Engineer: The surface this nanobody covers on HPr, a bacterial phosphocarrier protein, spans a helical patch, a strand edge and nearby loops.

Target: MRVETIIKHEIGLHARPAAMFVQSASKYQADICVTYNGKEANGKSLLSVLGLGITKNAPITIHAVGQDSQAALQELQALIDGNFGE

Starting nanobody: QVQLVESGGGLVQAGGSLRLSCAASERSFSIAVMGWFRQAPGKEREFVAAIRRSDGSTDYADSVKGRFTISRDNNKNTISLQMNSLKPEDTAVYYCAATTPFRRGGRTGFKEHWGQGTQVTVSS

Structure prediction before any mutation:
């Protein structure tokens, strides 16, 4: 399963937004992968997500594979849509 | 295989400072991000700070922001963590970590590498 979305946070997917994303993703059994500009990162690895260099208004794809993949993608999309609670 | 070696840990009084260093075994320009994590006894490993190779941008955990500074030397394979205004809560084993890119199915992924850790103890 996958979703395409846009990171609208002023600093992109870095610092607290990145930490919140990884924390949320880590609650699920599904393998979660984030792709941006032809690069991919383990969505449960903060260092790998930071390596993507996701900036404001970046289009990204989130892939999830596993029994709870739909729930994972729904939570992550909601987090992004809510601008990481900001 | 990238090997990471931490140094600079030790015992310091609260309010004091320490500077950690981490050297990568290879002079590879493929390292994408380097950073620090820490683990106190009986607790989960937590993020401290990271620095991206490409533009030098940094990320910090809220608990250390304003007190800790991550930096990279001009050779790009060594990072430092300047830790000021240390508190007993900063007591932990500090691990250096790095990511390297690899190709998979026409995409570039990241592989993580970890050091053995260096002990930091802050006495009250």
């Amino acid at each position: 399963m996958r979703v395409e979305t846009i990171i609208k946070h002023e600093i992109g997917l870095h610092a607290r937004p990145a930490a919140m994303f990884v924390q949320s993703a880590s609650k699920y059994q599904a393998d979660i992968c984030v792709t941006y500009n032809g690069k991919e990162a383990n969505g449960k690895s903060l260092l790998s997500v930071l390596g993507l260099g996701i900036t404001k208004n970046a289009p990204i794809t989130i892939h999830a594979v596993g029994q709870d993949s739909q729930a994972a993608l729904q939570e992550l999309q909601a987090l992004i849509d809510g601008n990481f609670g900001e | 295989q990238v090997q990471l070696v931490e140094s600079g840990g030790g015992l310091v009084q609260a309010g004091g400072s320490l500077r950690l260093s981490c050297a990568a075994s290879e002079r590879s320009f493929s390292i994408a991000v380097m950073g620090w994590f820490r683990q106190a006894p009986g607790k989960e490993r937590e993020f401290v700070a990271a620095i991206r190779r490409s533009d030098g941008s940094t990320d910090y955990a809220d608990s250390v922001k304003g007190r800790f500074t991550i930096s990279r030397d001009n050779n790009k394979n060594t990072i430092s963590l300047q830790m000021n205004s240390l508190k007993p809560e900063d007591t932990a084993v500090y691990y250096c970590a790095a990511t390297t890119p690899f190709r998979r199915g026409g995409r570039t992924g990241f592989k993580e590498h970890w050091g053995q850790g260096t002990q930091v103890t802050v006495s009250s």

How do they meet?

Analyst: Both structures and binding outcomes here are computational predictions, with nothing measured. Numbering runs sequentially along each chain, without an antibody scheme. Binder Val33, Phe47 and Thr99 cover target Leu46, Leu47 and Leu50, while binder Asp59 meets target His14 and Ala15. CDR3 runs along target Gly38 to Ala41, setting its Phe110 between that stretch and the helix.

Engineer: Each round makes substitutions in the parent, the best binder so far. Do alanine 97 to valine, threonine 99 to glutamine and phenylalanine 110 to valine make it better or worse?

Analyst: Far worse, by prediction, with no reliable pose. The parent's Phe110 touches target Glu40, Ala41, Ser48 and Gly51, a span valine may be too short to fill.

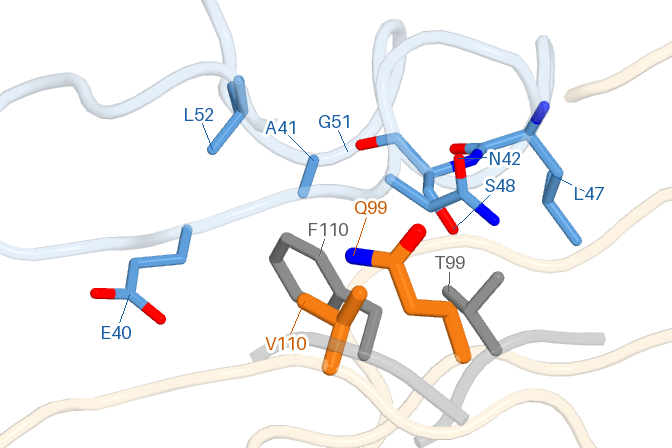
Phenylalanine 110 to valine and threonine 99 to glutamine near target Glu40, Leu47 and Ser48, with old side chains gray, new ones orange and target residues blue. Each close-up shows one of several predicted models, with close polar atoms joined by dashes; the text goes by what most predictions agree on, which may be fewer bonds.

Engineer: Will alanine 32 to aspartate, threonine 108 to valine and glycine 109 to histidine weaken binding?

Analyst: No, predicted binding is far better, and this becomes the parent. Val108 keeps the backbone hydrogen bonds to target Gly38 and Glu40, His109 packs against target Glu40, and Asp32 grazes target Gly51. Binder Arg52 also reaches Gly51, while Phe110 leaves it for target Lys39. Replacing flexible glycine may steady the strand pairing, though no substitution earns the credit alone.

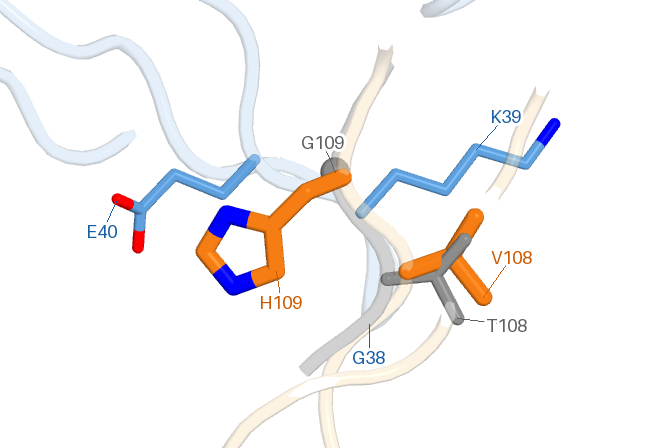
Threonine 108 to valine and glycine 109 to histidine beside target Gly38, Lys39 and Glu40.

Engineer: Which way do aspartate 32 to isoleucine, aspartate 59 to glutamate and valine 108 to arginine push binding?

Analyst: Sharply downward in the model, leaving no dependable pose. Glutamate may overshoot Asp59's hydrogen bond to the target's Ala15 backbone, and Arg108 could repel target Lys39.

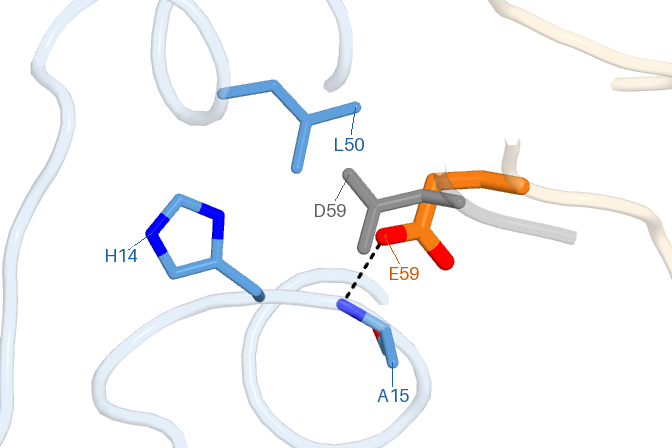
Aspartate 59 to glutamate near target His14, Ala15 and Leu50.

Engineer: Is a colleague right that arginine 52 to alanine, threonine 99 to serine and arginine 107 to asparagine bind more poorly?

Analyst: Yes, much more poorly, as predicted. Ser99 still meets target Leu47, but Ala52 loses target Gly51, and Asn107 gives up packing on target Thr35 and a salt bridge to Glu40. The shorter side chains probably cover too little.

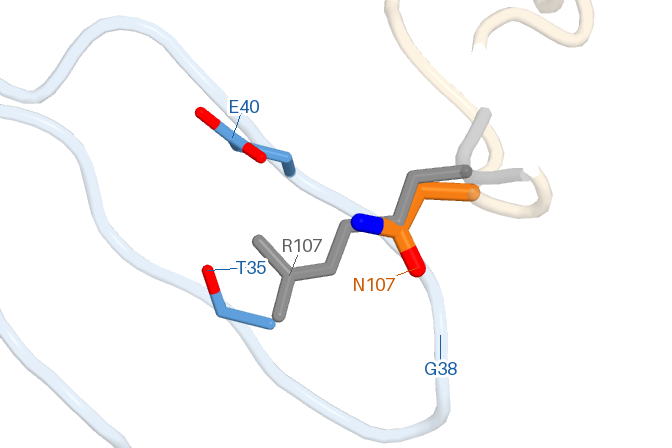
Arginine 107 to asparagine near target Thr35, Gly38 and Glu40.

Engineer: What would you anticipate from arginine 52 to serine, histidine 109 to glycine and phenylalanine 110 to serine?

Analyst: A large predicted decline. Ser110 swaps the ring's broad packing for a hydrogen bond to target Ser48, Gly109 only brushes target Glu40, and Ser52 loses contact. Binder Val108 also loses its bond to target Gly38, suggesting a looser loop.

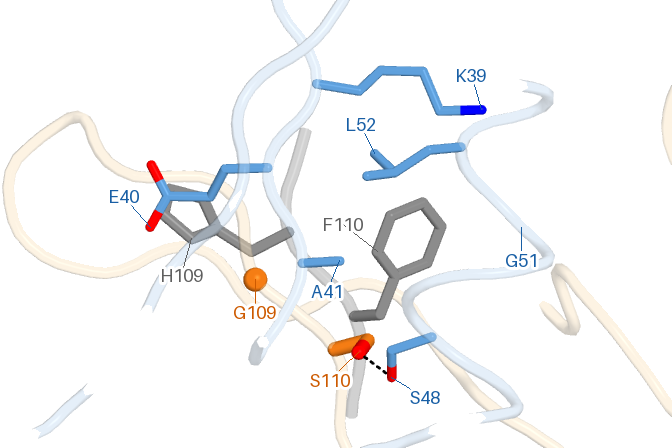
Phenylalanine 110 to serine and histidine 109 to glycine near target Glu40, Ala41 and Ser48.

Engineer: Assume arginine 107 to leucine, valine 108 to isoleucine and lysine 111 to alanine. Is binding predicted to drop?

Analyst: No, it stays about level, and the parent stands. Leu107 packs against target Gly38 and Glu40, so the salt bridge looks dispensable. Ile108 preserves the backbone pairing, and binder position 111 has no steady contact either way.

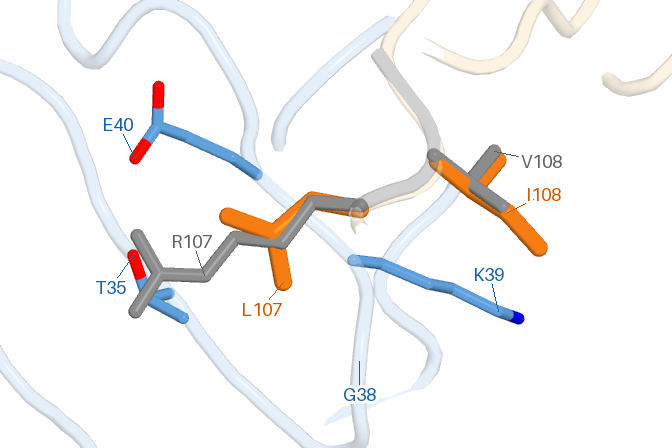
Valine 108 to isoleucine and arginine 107 to leucine along target Gly38, Lys39 and Glu40.

Engineer: Better or worse with glycine 35 to arginine, arginine 107 to serine and histidine 109 to glycine?

Analyst: Much worse in the prediction, with no settled pose. Binder Gly35 lies near target Leu47, where arginine may not fit, and the other substitutions remove side chains that contact target Glu40.

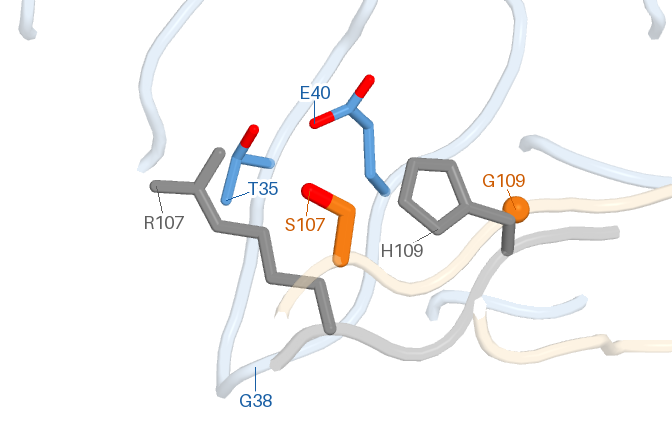
Arginine 107 to serine and histidine 109 to glycine near target Thr35 and Glu40, overlaid on the parent's pose.

Engineer: Will aspartate 32 to asparagine, aspartate 59 to leucine and threonine 99 to serine bind worse?

Analyst: Yes, far worse, the model says. Asn32 gains a hydrogen bond to the target's Gly51 backbone, and Ser99 stays on target Leu47. Leu59 packs against target Ala15, Leu46 and Leu50, but cannot make aspartate's hydrogen bond, a plausible cost.

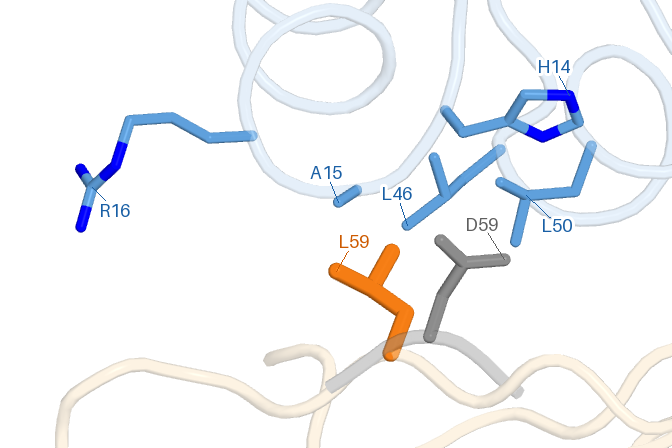
Aspartate 59 to leucine near target Ala15, Leu46 and Leu50.

Engineer: Where do aspartate 32 to glutamate, threonine 99 to methionine and arginine 107 to lysine take binding?

Analyst: Steeply down, by prediction. Glu32 still skims target Gly51, and Met99 adds target Ser48. Lys107 keeps the salt bridge but loses target Thr35, while binder Phe110 comes off target Lys39 and Glu40. Keeping the charge apparently does not preserve the fit.

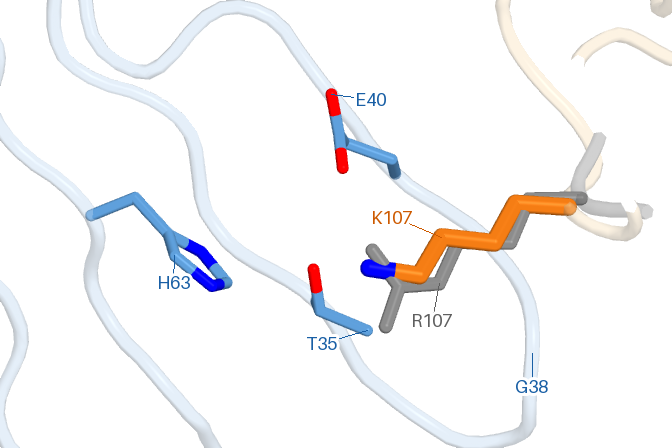
Arginine 107 to lysine near target Thr35 and Glu40.

Engineer: My colleague expects weaker binding from threonine 99 to leucine, arginine 107 to leucine and valine 108 to isoleucine. Do you agree?

Analyst: No, computed binding is comparable, so the parent stays. Leu107 and Ile108 behave as before, and Leu99 covers target Leu47 and Ser48. Binder Val33 loses target Leu47, among other shifts, but leucine seems tolerable on this nonpolar patch.

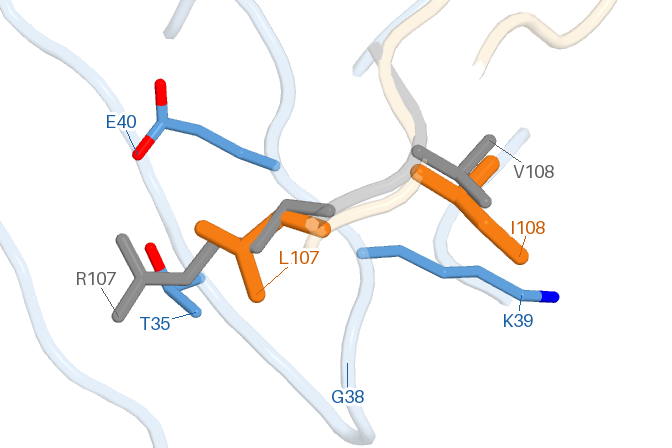
Arginine 107 to leucine and valine 108 to isoleucine beside target Gly38, Lys39 and Glu40.

Engineer: What do you expect from arginine 52 to tyrosine, aspartate 59 to glycine and threonine 99 to proline?

Analyst: A predicted decline. Tyr52 packs on target His14 and Leu50, bonding to the latter's backbone, and Pro99 keeps target Leu47. But Gly59 loses its packing and hydrogen bond, and binder Val33 and Phe37 leave Leu47, which may outweigh the gains.

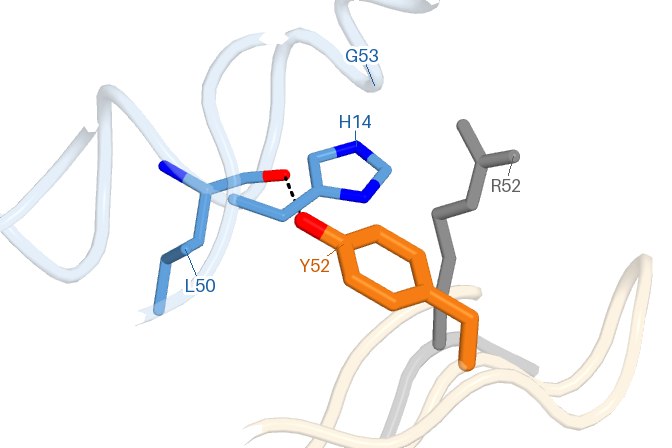
Arginine 52 to tyrosine near target His14 and Leu50, with the parent overlaid on the new pose.

Engineer: Suppose arginine 52 to asparagine, phenylalanine 110 to valine and glutamate 112 to arginine. Does predicted binding fall?

Analyst: Yes, greatly, and no credible pose emerges. The binder loses its ring again, along with the carboxylate that hydrogen-bonds to target Ser45.

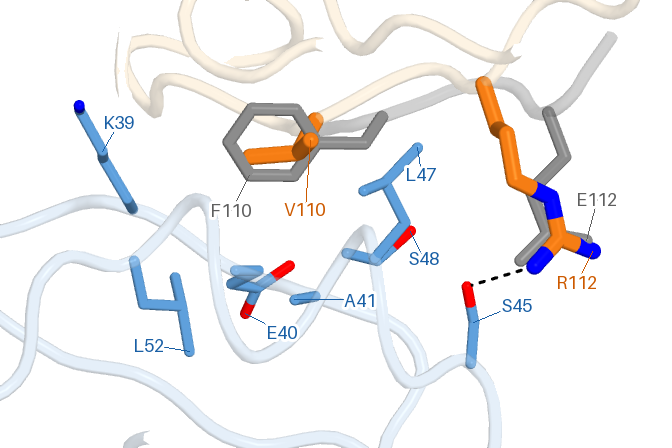
Phenylalanine 110 to valine and glutamate 112 to arginine near target Glu40, Ser45 and Ser48.

Engineer: Do aspartate 32 to asparagine, arginine 52 to glutamate and aspartate 59 to serine help or hurt?

Analyst: They are predicted to hurt. Asn32 still grazes target Gly51, and Glu52 leaves it to bond with target His14. Ser59 retains the bond to target Ala15 but stops packing on His14 and Leu50, so that bond alone may be insufficient.

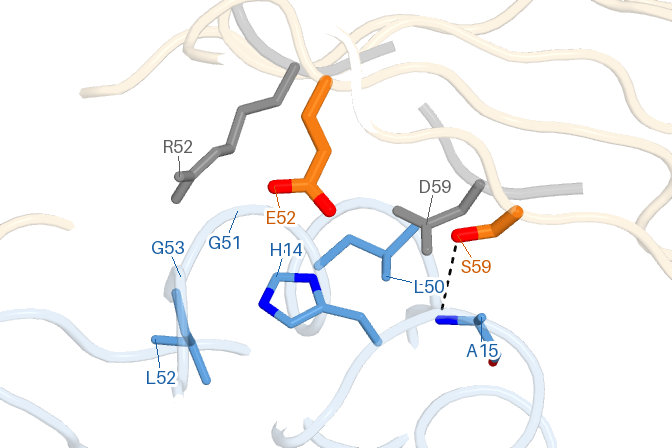
Aspartate 59 to serine and arginine 52 to glutamate near target His14, Ala15 and Leu50.

Engineer: Will aspartate 59 to leucine, alanine 97 to tryptophan and threonine 99 to tyrosine weaken binding?

Analyst: Yes, severely in the model, which finds no convincing pose. Two large rings may crowd target Leu47, and Leu59 cannot supply the side-chain bond to target Ala15.

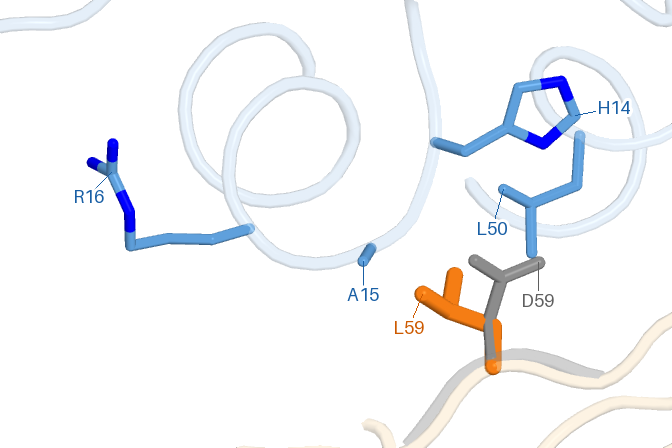
Aspartate 59 to leucine near target His14, Ala15 and Leu50, overlaid on the parent's pose.

Engineer: Which way does binding move with arginine 52 to leucine, valine 108 to isoleucine and phenylalanine 110 to aspartate?

Analyst: Far downward, as computed. Leu52 makes only glancing contacts, and Asp110 holds just target Ser48. Ile108, tolerated earlier, now loses the backbone pairing, perhaps because the neighbouring ring supports it.

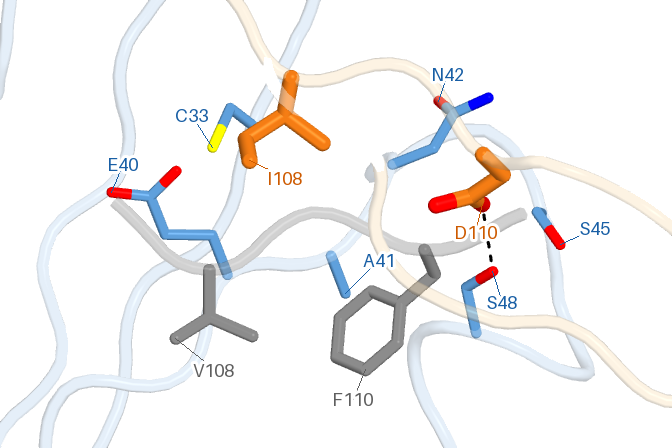
Phenylalanine 110 to aspartate and valine 108 to isoleucine near target Glu40 and Ser48, with the parent overlaid on the new pose.

Engineer: Is my colleague right that serine 30 to asparagine, arginine 52 to lysine and arginine 53 to leucine bind more poorly?

Analyst: No, predicted binding is stronger, making this the parent. Lys52 hydrogen-bonds to the target's Gly51 backbone, despite the like charge of target Lys39 nearby, and binder Glu112 adds packing on target Ser45. The new bond may help, but Asn30 and Leu53, though without steady contacts, could act indirectly.

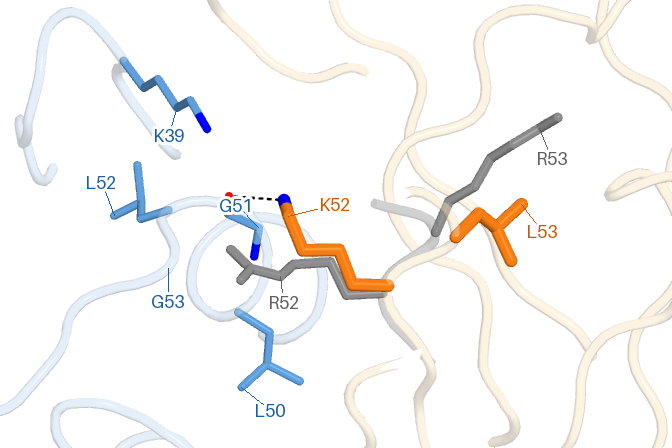
Arginine 52 to lysine and arginine 53 to leucine near target Lys39 and Gly51.

Engineer: What would you anticipate from threonine 99 to serine, phenylalanine 110 to leucine and glutamate 112 to aspartate?

Analyst: A steep predicted decline. Ser99 and Asp112 gain hydrogen bonds to target Ser48, and binder Asp32 forms a salt bridge with target Lys39. However, Leu110 packs less broadly, and binder Lys52 loses its bond. Added polar contacts seem a poor trade here.

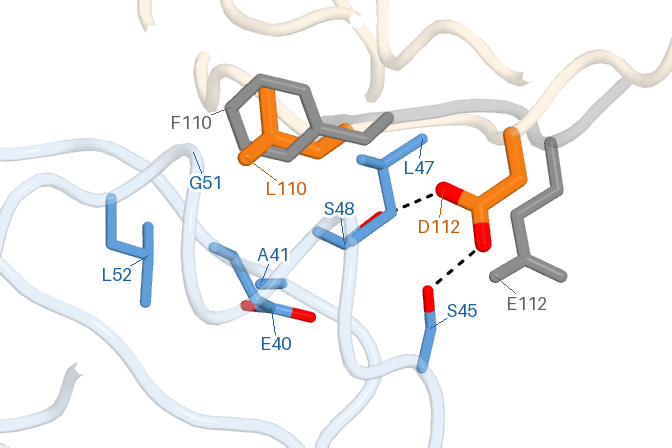
Phenylalanine 110 to leucine and glutamate 112 to aspartate near target Glu40, Ser45 and Ser48.

Engineer: Assume alanine 50 to proline, threonine 99 to glycine and arginine 107 to phenylalanine. Is a drop predicted?

Analyst: Yes, a large one. Pro50 packs on target Leu50 while binder Phe47 and Asp59 lose it, and Gly99 scarcely reaches target Leu47. Phe107 keeps target Thr35 and Gly38 but loses Glu40. Poorer coverage of the leucines may contribute.

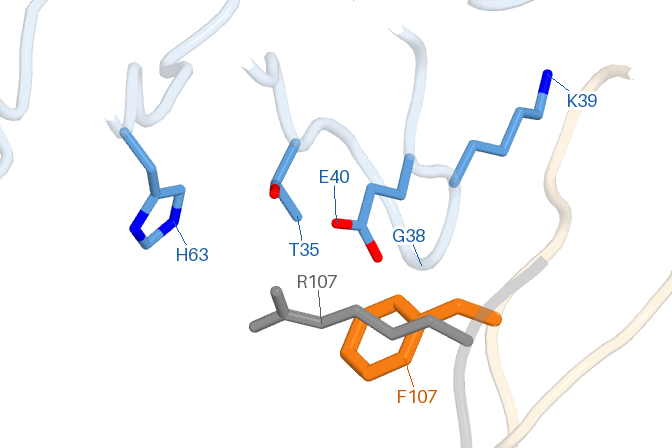
Arginine 107 to phenylalanine near target Thr35, Gly38 and Glu40.

Engineer: Better or worse with alanine 97 to phenylalanine, phenylalanine 110 to tyrosine and glutamate 112 to serine?

Analyst: Far worse by prediction, without a trustworthy pose. Phe97 may crowd target Leu47, Tyr110 must accommodate a hydroxyl, and Ser112 may fall short of target Ser45.

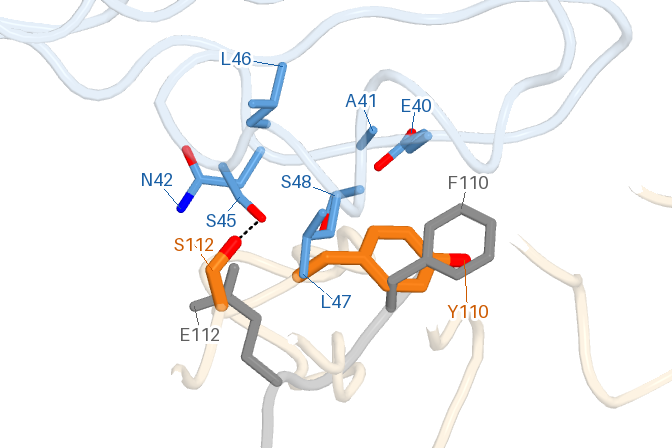
Phenylalanine 110 to tyrosine and glutamate 112 to serine near target Glu40, Ser45 and Ser48.

Engineer: Which design comes out best?

Analyst: The one carrying Asp32, Val108 and His109, plus Asn30, Lys52 and Leu53. It has a confidently modelled interface and is predicted to bind far better than the start.

Final nanobody: QVQLVESGGGLVQAGGSLRLSCAASERSFNIDVMGWFRQAPGKEREFVAAIKLSDGSTDYADSVKGRFTISRDNNKNTISLQMNSLKPEDTAVYYCAATTPFRRGGRVHFKEHWGQGTQVTVSS

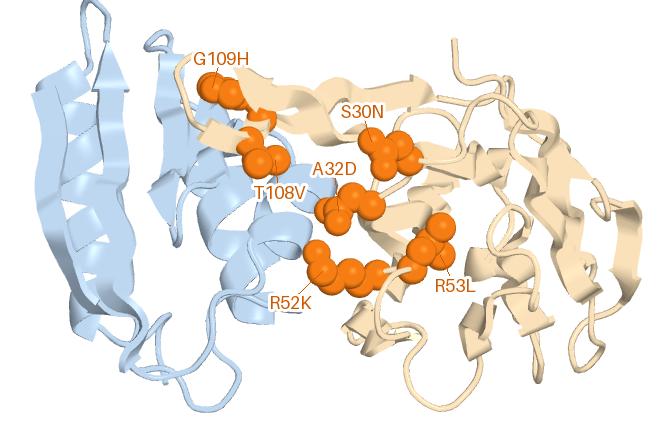
The final complex, with the target pale blue, the binder pale orange and side chains that differ from the start as orange spheres.

Engineer: So what does this target want from a binder?

Analyst: The predictions favor backbone pairing with target Gly38 and Glu40 through binder valine or isoleucine 108, followed by His109 and the broadly packing Phe110. Binder 107 takes arginine or leucine, both touching target Glu40. The target's Leu46, Leu47 and Leu50 suit nonpolar cover from binder Val33, Phe37 and Phe47, with threonine or leucine at 99. Around that, the favored polar contacts are binder Asp59 to target His14 and Ala15, binder Lys52 to target Gly51, and binder Glu112 to target Ser45.

Since substitutions come in groups, individual blame is uncertain, but the predictions argue against bulk at binder 35 or 97, glycine at 109, replacing Asp59 or Phe110, and trading close packing for extra hydrogen bonds.